The target was beta-alanine--pyruvate aminotransferase from Rhodoferax sp.

Target sequence, possibly a single domain: MACAAGIAALDLLEREDGPGRVRALAPFFEQAVHSLNGARHVLDIRNIGLAAGLTIAPLPGEPARRPYEIAMKCWEAGFYVRYGGDTIQLAPPFISEQAEIERLINALGDALQATD

Starting nanobody, numbered sequentially: QVQLVESGGGLVQAGGSLRLSCAASGRTYRINYMGWFRQAPGKEREFVAAINWKRGGTYYADSVKGRFTISRDNAKNTVYLQMNSLKPEDTAVYYCAALLLTGLDPSDPDSYNYWGQGTQVTVSS

Backbone model:
Amino acid sequence: MACAAGIAALDLLEREDGPGRVRALAPFFEQAVHSLNGARHVLDIRNIGLAAGLTIAPLPGEPARRPYEIAMKCWEAGFYVRYGGDTIQLAPPFISEQAEIERLINALGDALQATD
Amino acid sequence: QVQLVESGGGLVQAGGSLRLSCAASGRTYRINYMGWFRQAPGKEREFVAAINWKRGGTYYADSVKGRFTISRDNAKNTVYLQMNSLKPEDTAVYYCAALLLTGLDPSDPDSYNYWGQGTQVTVSS
Repeated sequence: MACAAGIAALDLLEREDGPGRVRALAPFFEQAVHSLNGARHVLDIRNIGLAAGLTIAPLPGEPARRPYEIAMKCWEAGFYVRYGGDTIQLAPPFISEQAEIERLINALGDALQATD
Repeated sequence: QVQLVESGGGLVQAGGSLRLSCAASGRTYRINYMGWFRQAPGKEREFVAAINWKRGGTYYADSVKGRFTISRDNAKNTVYLQMNSLKPEDTAVYYCAALLLTGLDPSDPDSYNYWGQGTQVTVSS
């Protein structure tokens, strides 16, 4: 069951011209992810293609806690983001629609606002 | 999602003043610019003024420079348009708008992601 879903996604990736879709969607992703520059804790935002990293201001003495808590809130809202050190990392699929990217950015923004 | 509610419109005689307000709610931390646009009957929506939400830089259409002032109160998530020396040509529905995406032209209505319902300003001679 899970393997069949994974194979279908891989087949779609190959048929959909992944590099072409990244080039088409990347400008919107850049515009959207950088709109988080006003959210709490965000020190820096970097992106290339459909990948982005956000540097998160540390809690005193616990620099990795805040990214972890933000990621947990995103996961609870149904959105997978990675965390490590003082960063949150995003890599939406190349087949994403703009609306799906907006929902991801909103989920991350909400998690940022809700985390102390 | 950002919701915008305009207020302060009304009827005023030429030469008079009005102050419009636009209260933003929802994901206001995403706002990059707030703008005012207007649309008179039979005309296209036109740019009036915009303010960079975070830095405070302002932009005005040539037709309103020196008469209109845009300002913000970030604590209240509100933008204002002070309109002085009003002319009959200023008669229109005024719309508040929020631009969230970065790198876009704040004078272009197509740049804006969210719009208010509008408030009528009527300037009688």

All structures and binding effects here came from computation, not measurement.

## Mutant 1: L100I

The binder's L100, in CDR3, only grazed target S35. Judged against the starting design, the L100I mutant's predicted hold was neither firmer nor looser. Isoleucine grazed the same serine, so the isomers seemed interchangeable, and the mutation was not kept.

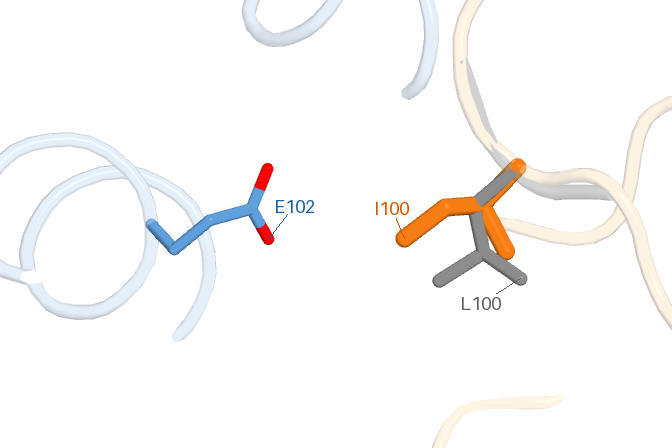
L100I near target E102, with the old side chain gray, the new one orange and the target blue. Throughout, dashed lines are the polar contacts of just the one model drawn; the description keeps to bonds found in a majority of the models.

## Mutant 2: T102Q

T102 in CDR3 hydrogen-bonded to the backbone of target Q31 and rested against H34. T102Q left the modelled hold about as it was. Glutamine kept the backbone-to-backbone bond and H34 packing, swapping the other Q31 bond for one to target N37, while binder L104 settled against Q31. The trade apparently came out even and was not kept.

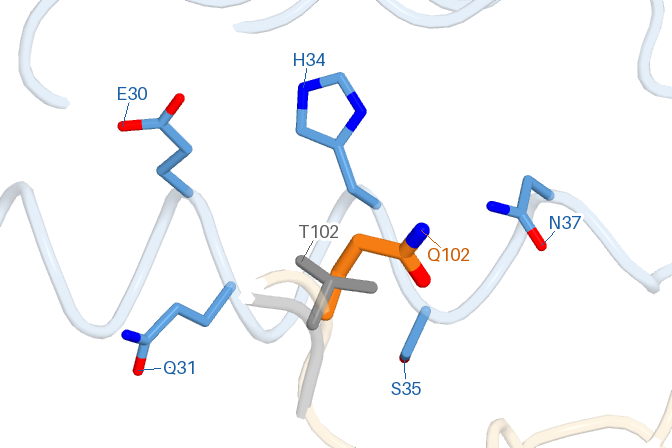
T102Q with target Q31, H34 and N37.

## Mutant 3: N32Q

N32 in CDR1 had no consistent contact with the target. Introduced into the binder, N32Q gave a greatly improved predicted affinity. Glutamine hydrogen-bonded to target N37 and the backbone of S35, and binder R30 gained packing against S35. The extra methylene probably brought the amide within reach of these partners. This became the running best.

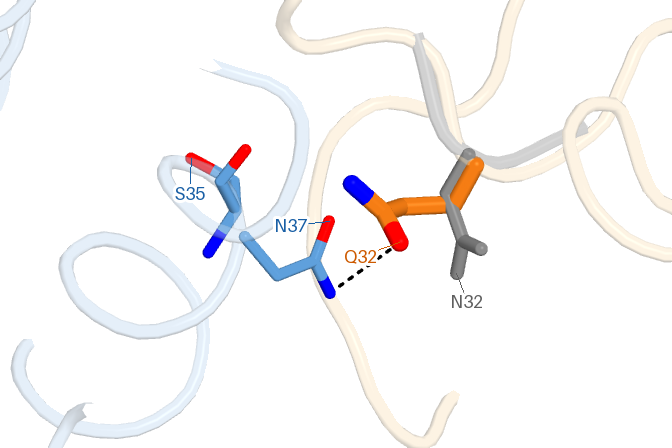
N32Q with target S35 and N37.

## Mutant 4: R30K, L100P, T102S

Binder R30 formed a salt bridge with target E102 and hydrogen bonds with S35 and N106. L100 brushed target S35, and T102 engaged Q31 and H34. Predicted binding with these mutations worsened sharply, and no reliable pose emerged. Lysine may have failed to reproduce arginine's bonding, or proline may have distorted CDR3, but the effects could not be separated.

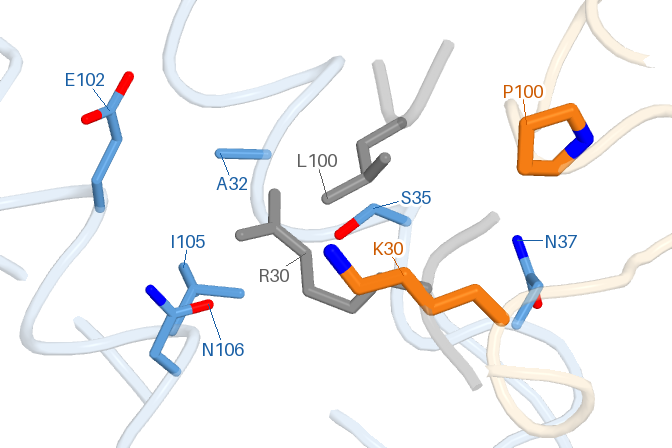
R30K and L100P with target S35, E102 and N106.

## Mutant 5: R27T, L101F, L104A

Binder R27 paired with target D110 and lay against N106, L101 nestled against target F28, Q31 and A32, and L104 skimmed Q31. With all three mutations in place, computed binding fell steeply. The binder could not be placed with confidence, perhaps because of the lost salt bridge or a poorly fitting ring at 101.

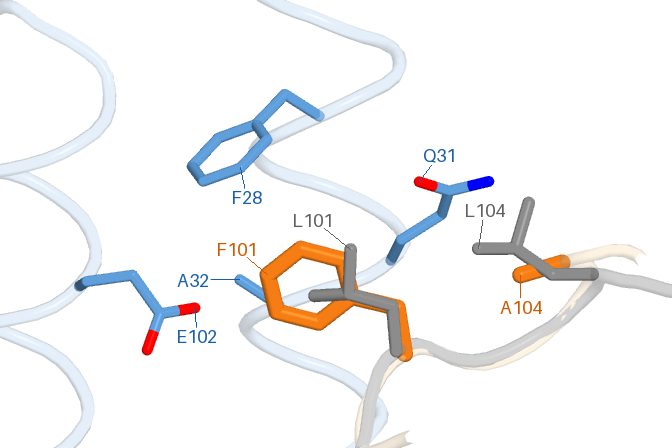
L101F and L104A with target F28, Q31 and A32.

## Mutant 6: Y29Q, R30Q, L104N

Binder Y29 lay across target A39, G109 and Q113 and hydrogen-bonded to D110. R30 linked target S35, E102 and N106, while L104 hardly reached Q31. Against the running best, this mutant's predicted hold was far looser, with no dependable pose. Glutamines plausibly replaced neither the ring's surface nor the arginine's charge.

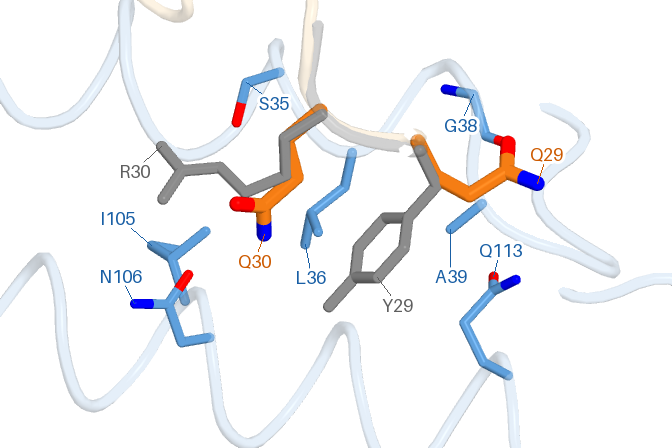
Y29Q and R30Q overlaid on the earlier pose, with target S35, A39, N106 and Q113.

## Mutant 7: L100I

L100I came up again, now alongside N32Q, with leucine still just touching target S35. It left the computed hold essentially unchanged. Isoleucine brushed target S35 and E102, apparently too lightly to matter, and the running best still carried only N32Q.

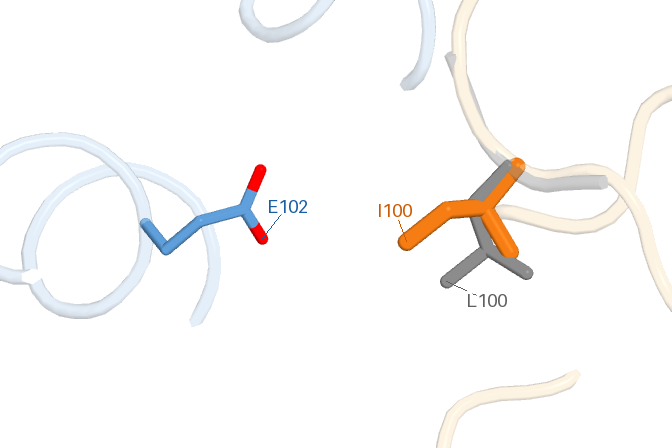
L100I beside target E102.

## Mutant 8: L100I, T102F, L104R

Binder L100 and L104 made glancing contacts with target S35 and Q31 respectively, while T102 bonded to the Q31 backbone and leaned on H34. Together, these mutations gave an improved predicted affinity.

F102 kept the backbone-to-backbone bond and packed against both Q31 and H34. R104 hydrogen-bonded to Q31 and lay along it, while I100 stayed peripheral. In CDR1, Y29 picked up target L36, and R30 shifted its packing from target S35 to I105. Since L100I alone had been neutral, fuller coverage of Q31 was a likely explanation, though neither of the other mutations was tested alone. All three joined N32Q in the running best.

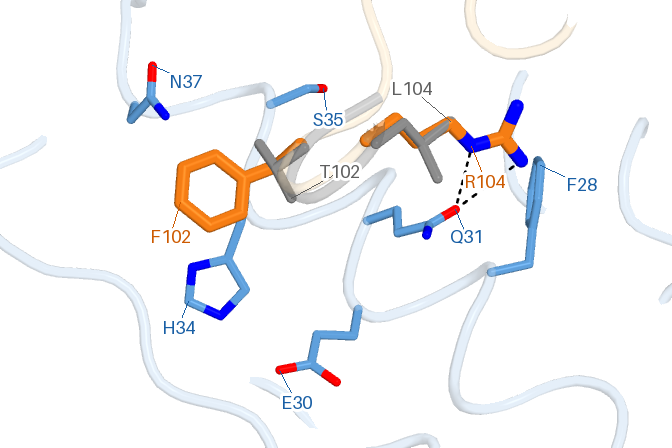
T102F and L104R with target F28, Q31 and H34.

## Mutant 9: Y29A, K54W, F102Y

Binder Y29 now covered target L36, A39, G109 and Q113 and bonded to D110. K54 in CDR2 touched target G38, and F102 covered Q31 and H34. Modelled binding with this trio worsened greatly, leaving no trustworthy pose. Removing the well-connected Y29 ring was a natural suspect, although added bulk at 54 or 102 could have contributed.

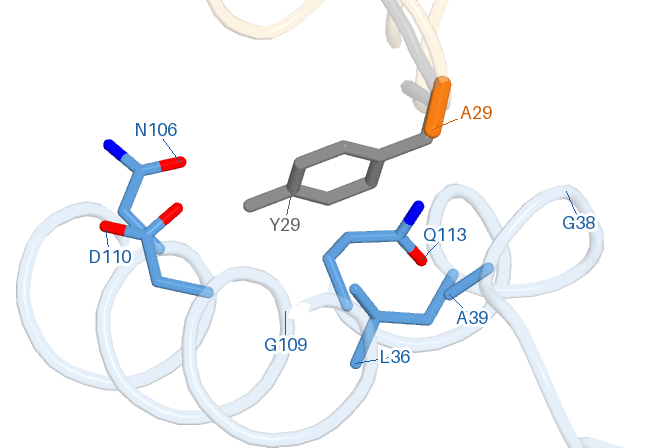
Y29A overlaid on the earlier pose, with target L36, A39, D110 and Q113.

## Mutant 10: L101Y

Binder L101 sat against F28, Q31 and A32 on a target helix. With L101Y in place, predicted binding fell a long way. The binder adopted a different pose, with tyrosine against target N106 and D110 and hydrogen-bonded to the latter. The original patch probably could not accommodate a larger, polar-tipped ring.

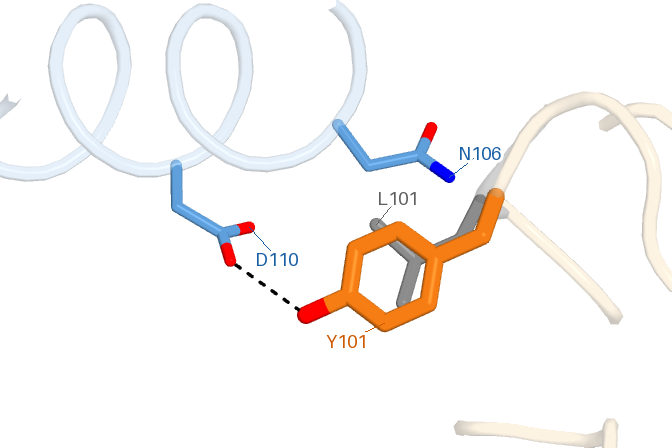
L101Y with target N106 and D110, the old binder overlaid on the new pose.

## Mutant 11: R27E, L101F, R104L

Binder R27 formed the salt bridge to target D110, L101 occupied the F28 patch, and R104 bonded to Q31. Compared with the running best, this mutant's computed hold was much looser, and its placement was uncertain. Glutamate probably repelled D110, and leucine could not supply arginine's side-chain hydrogen bonding, but the ring at 101 may also have mattered.

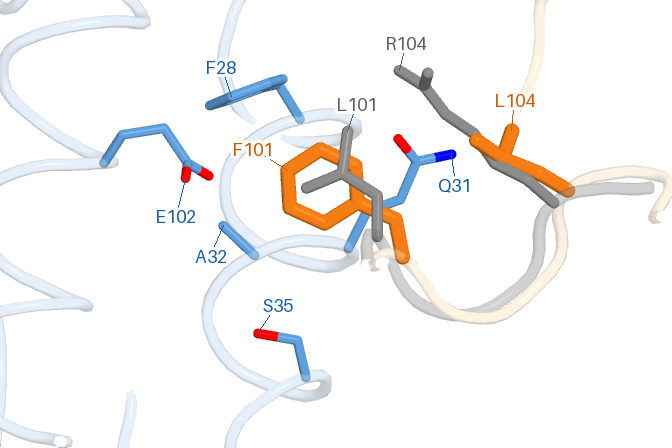
L101F and R104L overlaid on the earlier pose, with target F28, Q31 and A32.

## Mutant 12: R30S, I100E, L101Q

Binder R30 engaged target S35, E102, I105 and N106, I100 skimmed S35 and E102, and L101 covered the F28 patch. The mutations left the predicted hold far looser, without a convincing pose. Removing a positive charge and adding a negative one near target E102 was probably costly, as was making 101 polar.

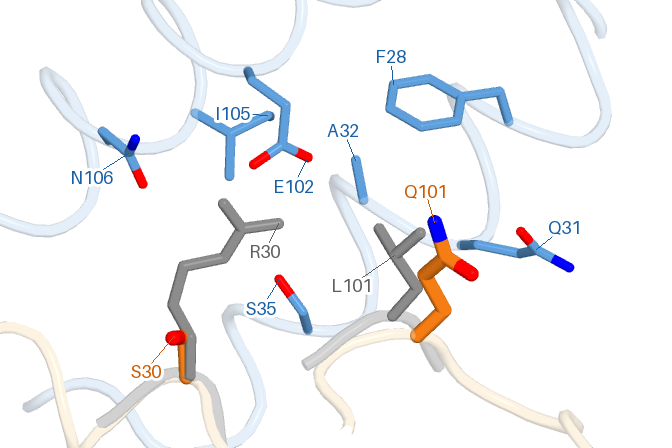
L101Q and R30S overlaid on the earlier pose, with target F28, S35 and E102.

## Mutant 13: Y29N, R30Y, L101W

Binder Y29 and R30 bonded to target D110 and E102 respectively, and L101 met F28, Q31 and A32. Introduced together, the replacements gave a severely compromised predicted affinity. No clear pose remained to interpret, but disturbing three well-connected side chains at once probably removed too much of the interface.

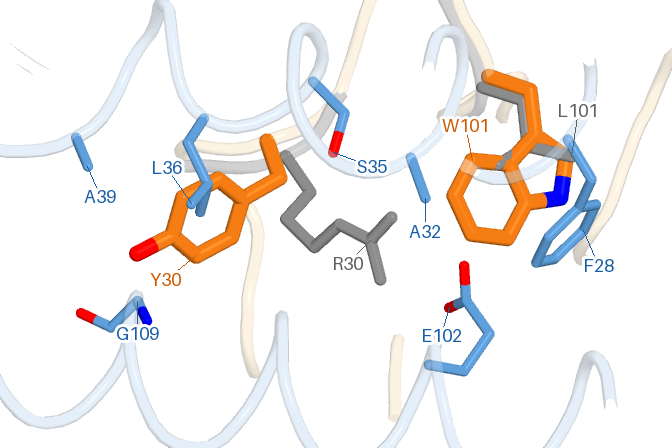
R30Y and L101W overlaid on the earlier pose, with target F28, A32, S35 and E102.

## Mutant 14: L101S

Here only binder L101 changed, the leucine lying against target F28, Q31 and A32. Computed binding with L101S worsened drastically, and no credible pose was found. Serine was presumably too small and polar to cover the patch. Taken with L101Y, this suggested a need for both leucine's shape and its hydrophobicity.

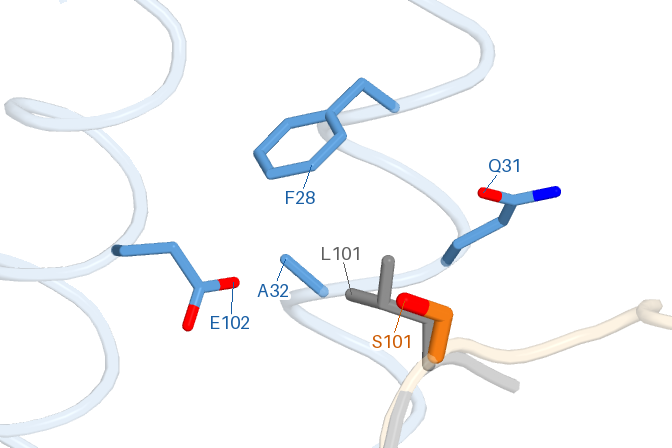
L101S overlaid on the earlier pose, with target F28, Q31 and A32.

## Mutant 15: R27G, Y29F, L101F

Binder R27 and Y29 both gripped target D110, while L101 rested beside target F28. With these mutations in place, predicted binding fell heavily, and the pose was unresolved. Losing both the charge and the hydroxyl may have left D110 without partners. L101F was again a possible contributor, though it was never tested alone.

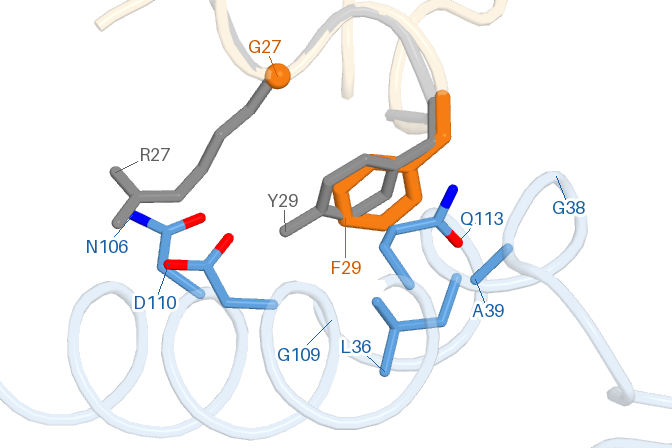
Y29F and R27G overlaid on the earlier pose, with target N106, D110 and Q113.

## Mutant 16: I100M

Binder I100 made only faint contact with target S35 and E102. Judged against the running best, the I100M mutant's modelled hold was far looser. Methionine made no lasting target contact, and binder Y29 lost its packing against target L36. These small changes did not readily explain so large a drop.

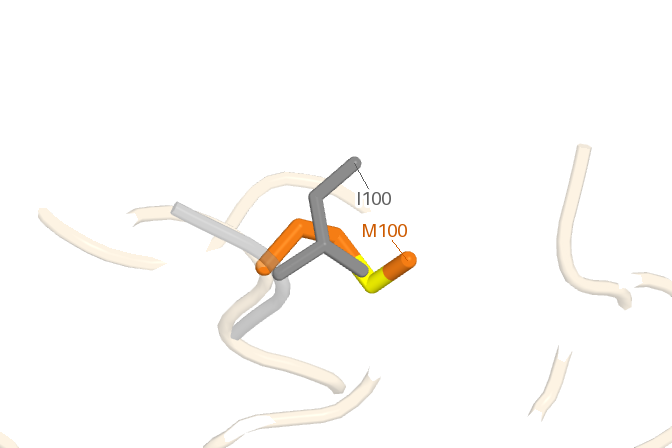
I100M, with the old binder overlaid on the new pose and no target residue near enough to draw.

## Mutant 17: I100Y

I100Y replaced the same isoleucine at the edge of target S35 and E102. It left the predicted hold looser than that of the running best. Tyrosine still grazed S35, and binder Q32 gained packing there, so contacts again offered little explanation. A branched aliphatic residue at 100 may have supported the shape of CDR3 better than methionine or tyrosine.

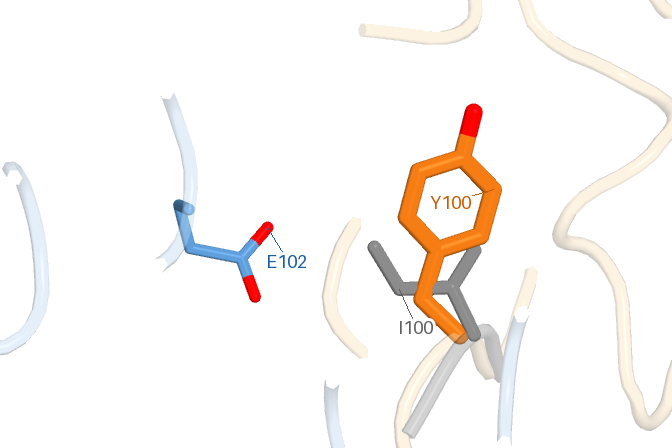
I100Y beside target E102.

## Mutant 18: R30Q, I100N, R104H

Binder R30 linked target S35, E102, I105 and N106, I100 lightly touched S35 and E102, and R104 held Q31. These mutations gave a badly compromised computed affinity and no reliable pose. Loss of the E102 salt bridge was a plausible cause, although R30 was never mutated on its own.

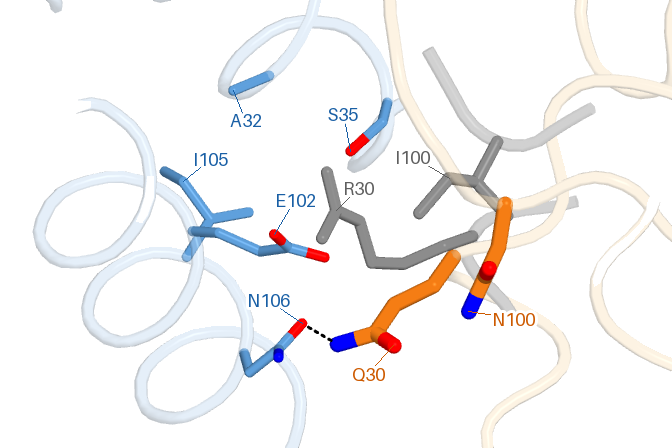
R30Q and I100N with target S35, E102, I105 and N106.

## The final design and what the predictions favored

The overall best was mutant 8, carrying N32Q, L100I, T102F and L104R. It was predicted to bind far better than the start, with a confidently modelled interface.

Final sequence: QVQLVESGGGLVQAGGSLRLSCAASGRTYRIQYMGWFRQAPGKEREFVAAINWKRGGTYYADSVKGRFTISRDNAKNTVYLQMNSLKPEDTAVYYCAALILFGRDPSDPDSYNYWGQGTQVTVSS

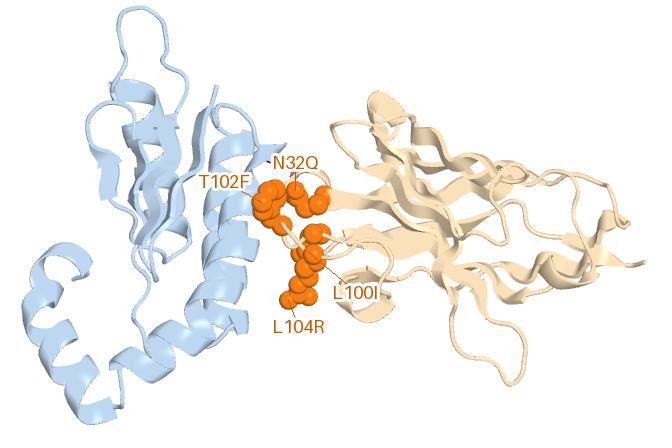
The final complex, with the target pale blue, the binder pale orange and the mutated side chains as orange spheres.

In CDR1, the predictions favored glutamine at 32, long enough to reach target S35 and N37 and the only gain traced to a single mutation. They also favored keeping arginines at 27 and 30 opposite target D110 and E102, and tyrosine at 29 for broad packing and hydrogen bonds to D110, although those three were only ever changed in combinations.

In CDR3, they favored leucine at 101 against target F28, Q31 and A32, and leucine or isoleucine at 100 despite its minimal contact. Phenylalanine at 102 and arginine at 104, introduced together with I100, supplied packing on target Q31 and H34 and a further hydrogen bond to Q31. The predictions argued against tyrosine or serine at 101, methionine or tyrosine at 100, and combinations that stripped CDR1 of its arginines or Y29.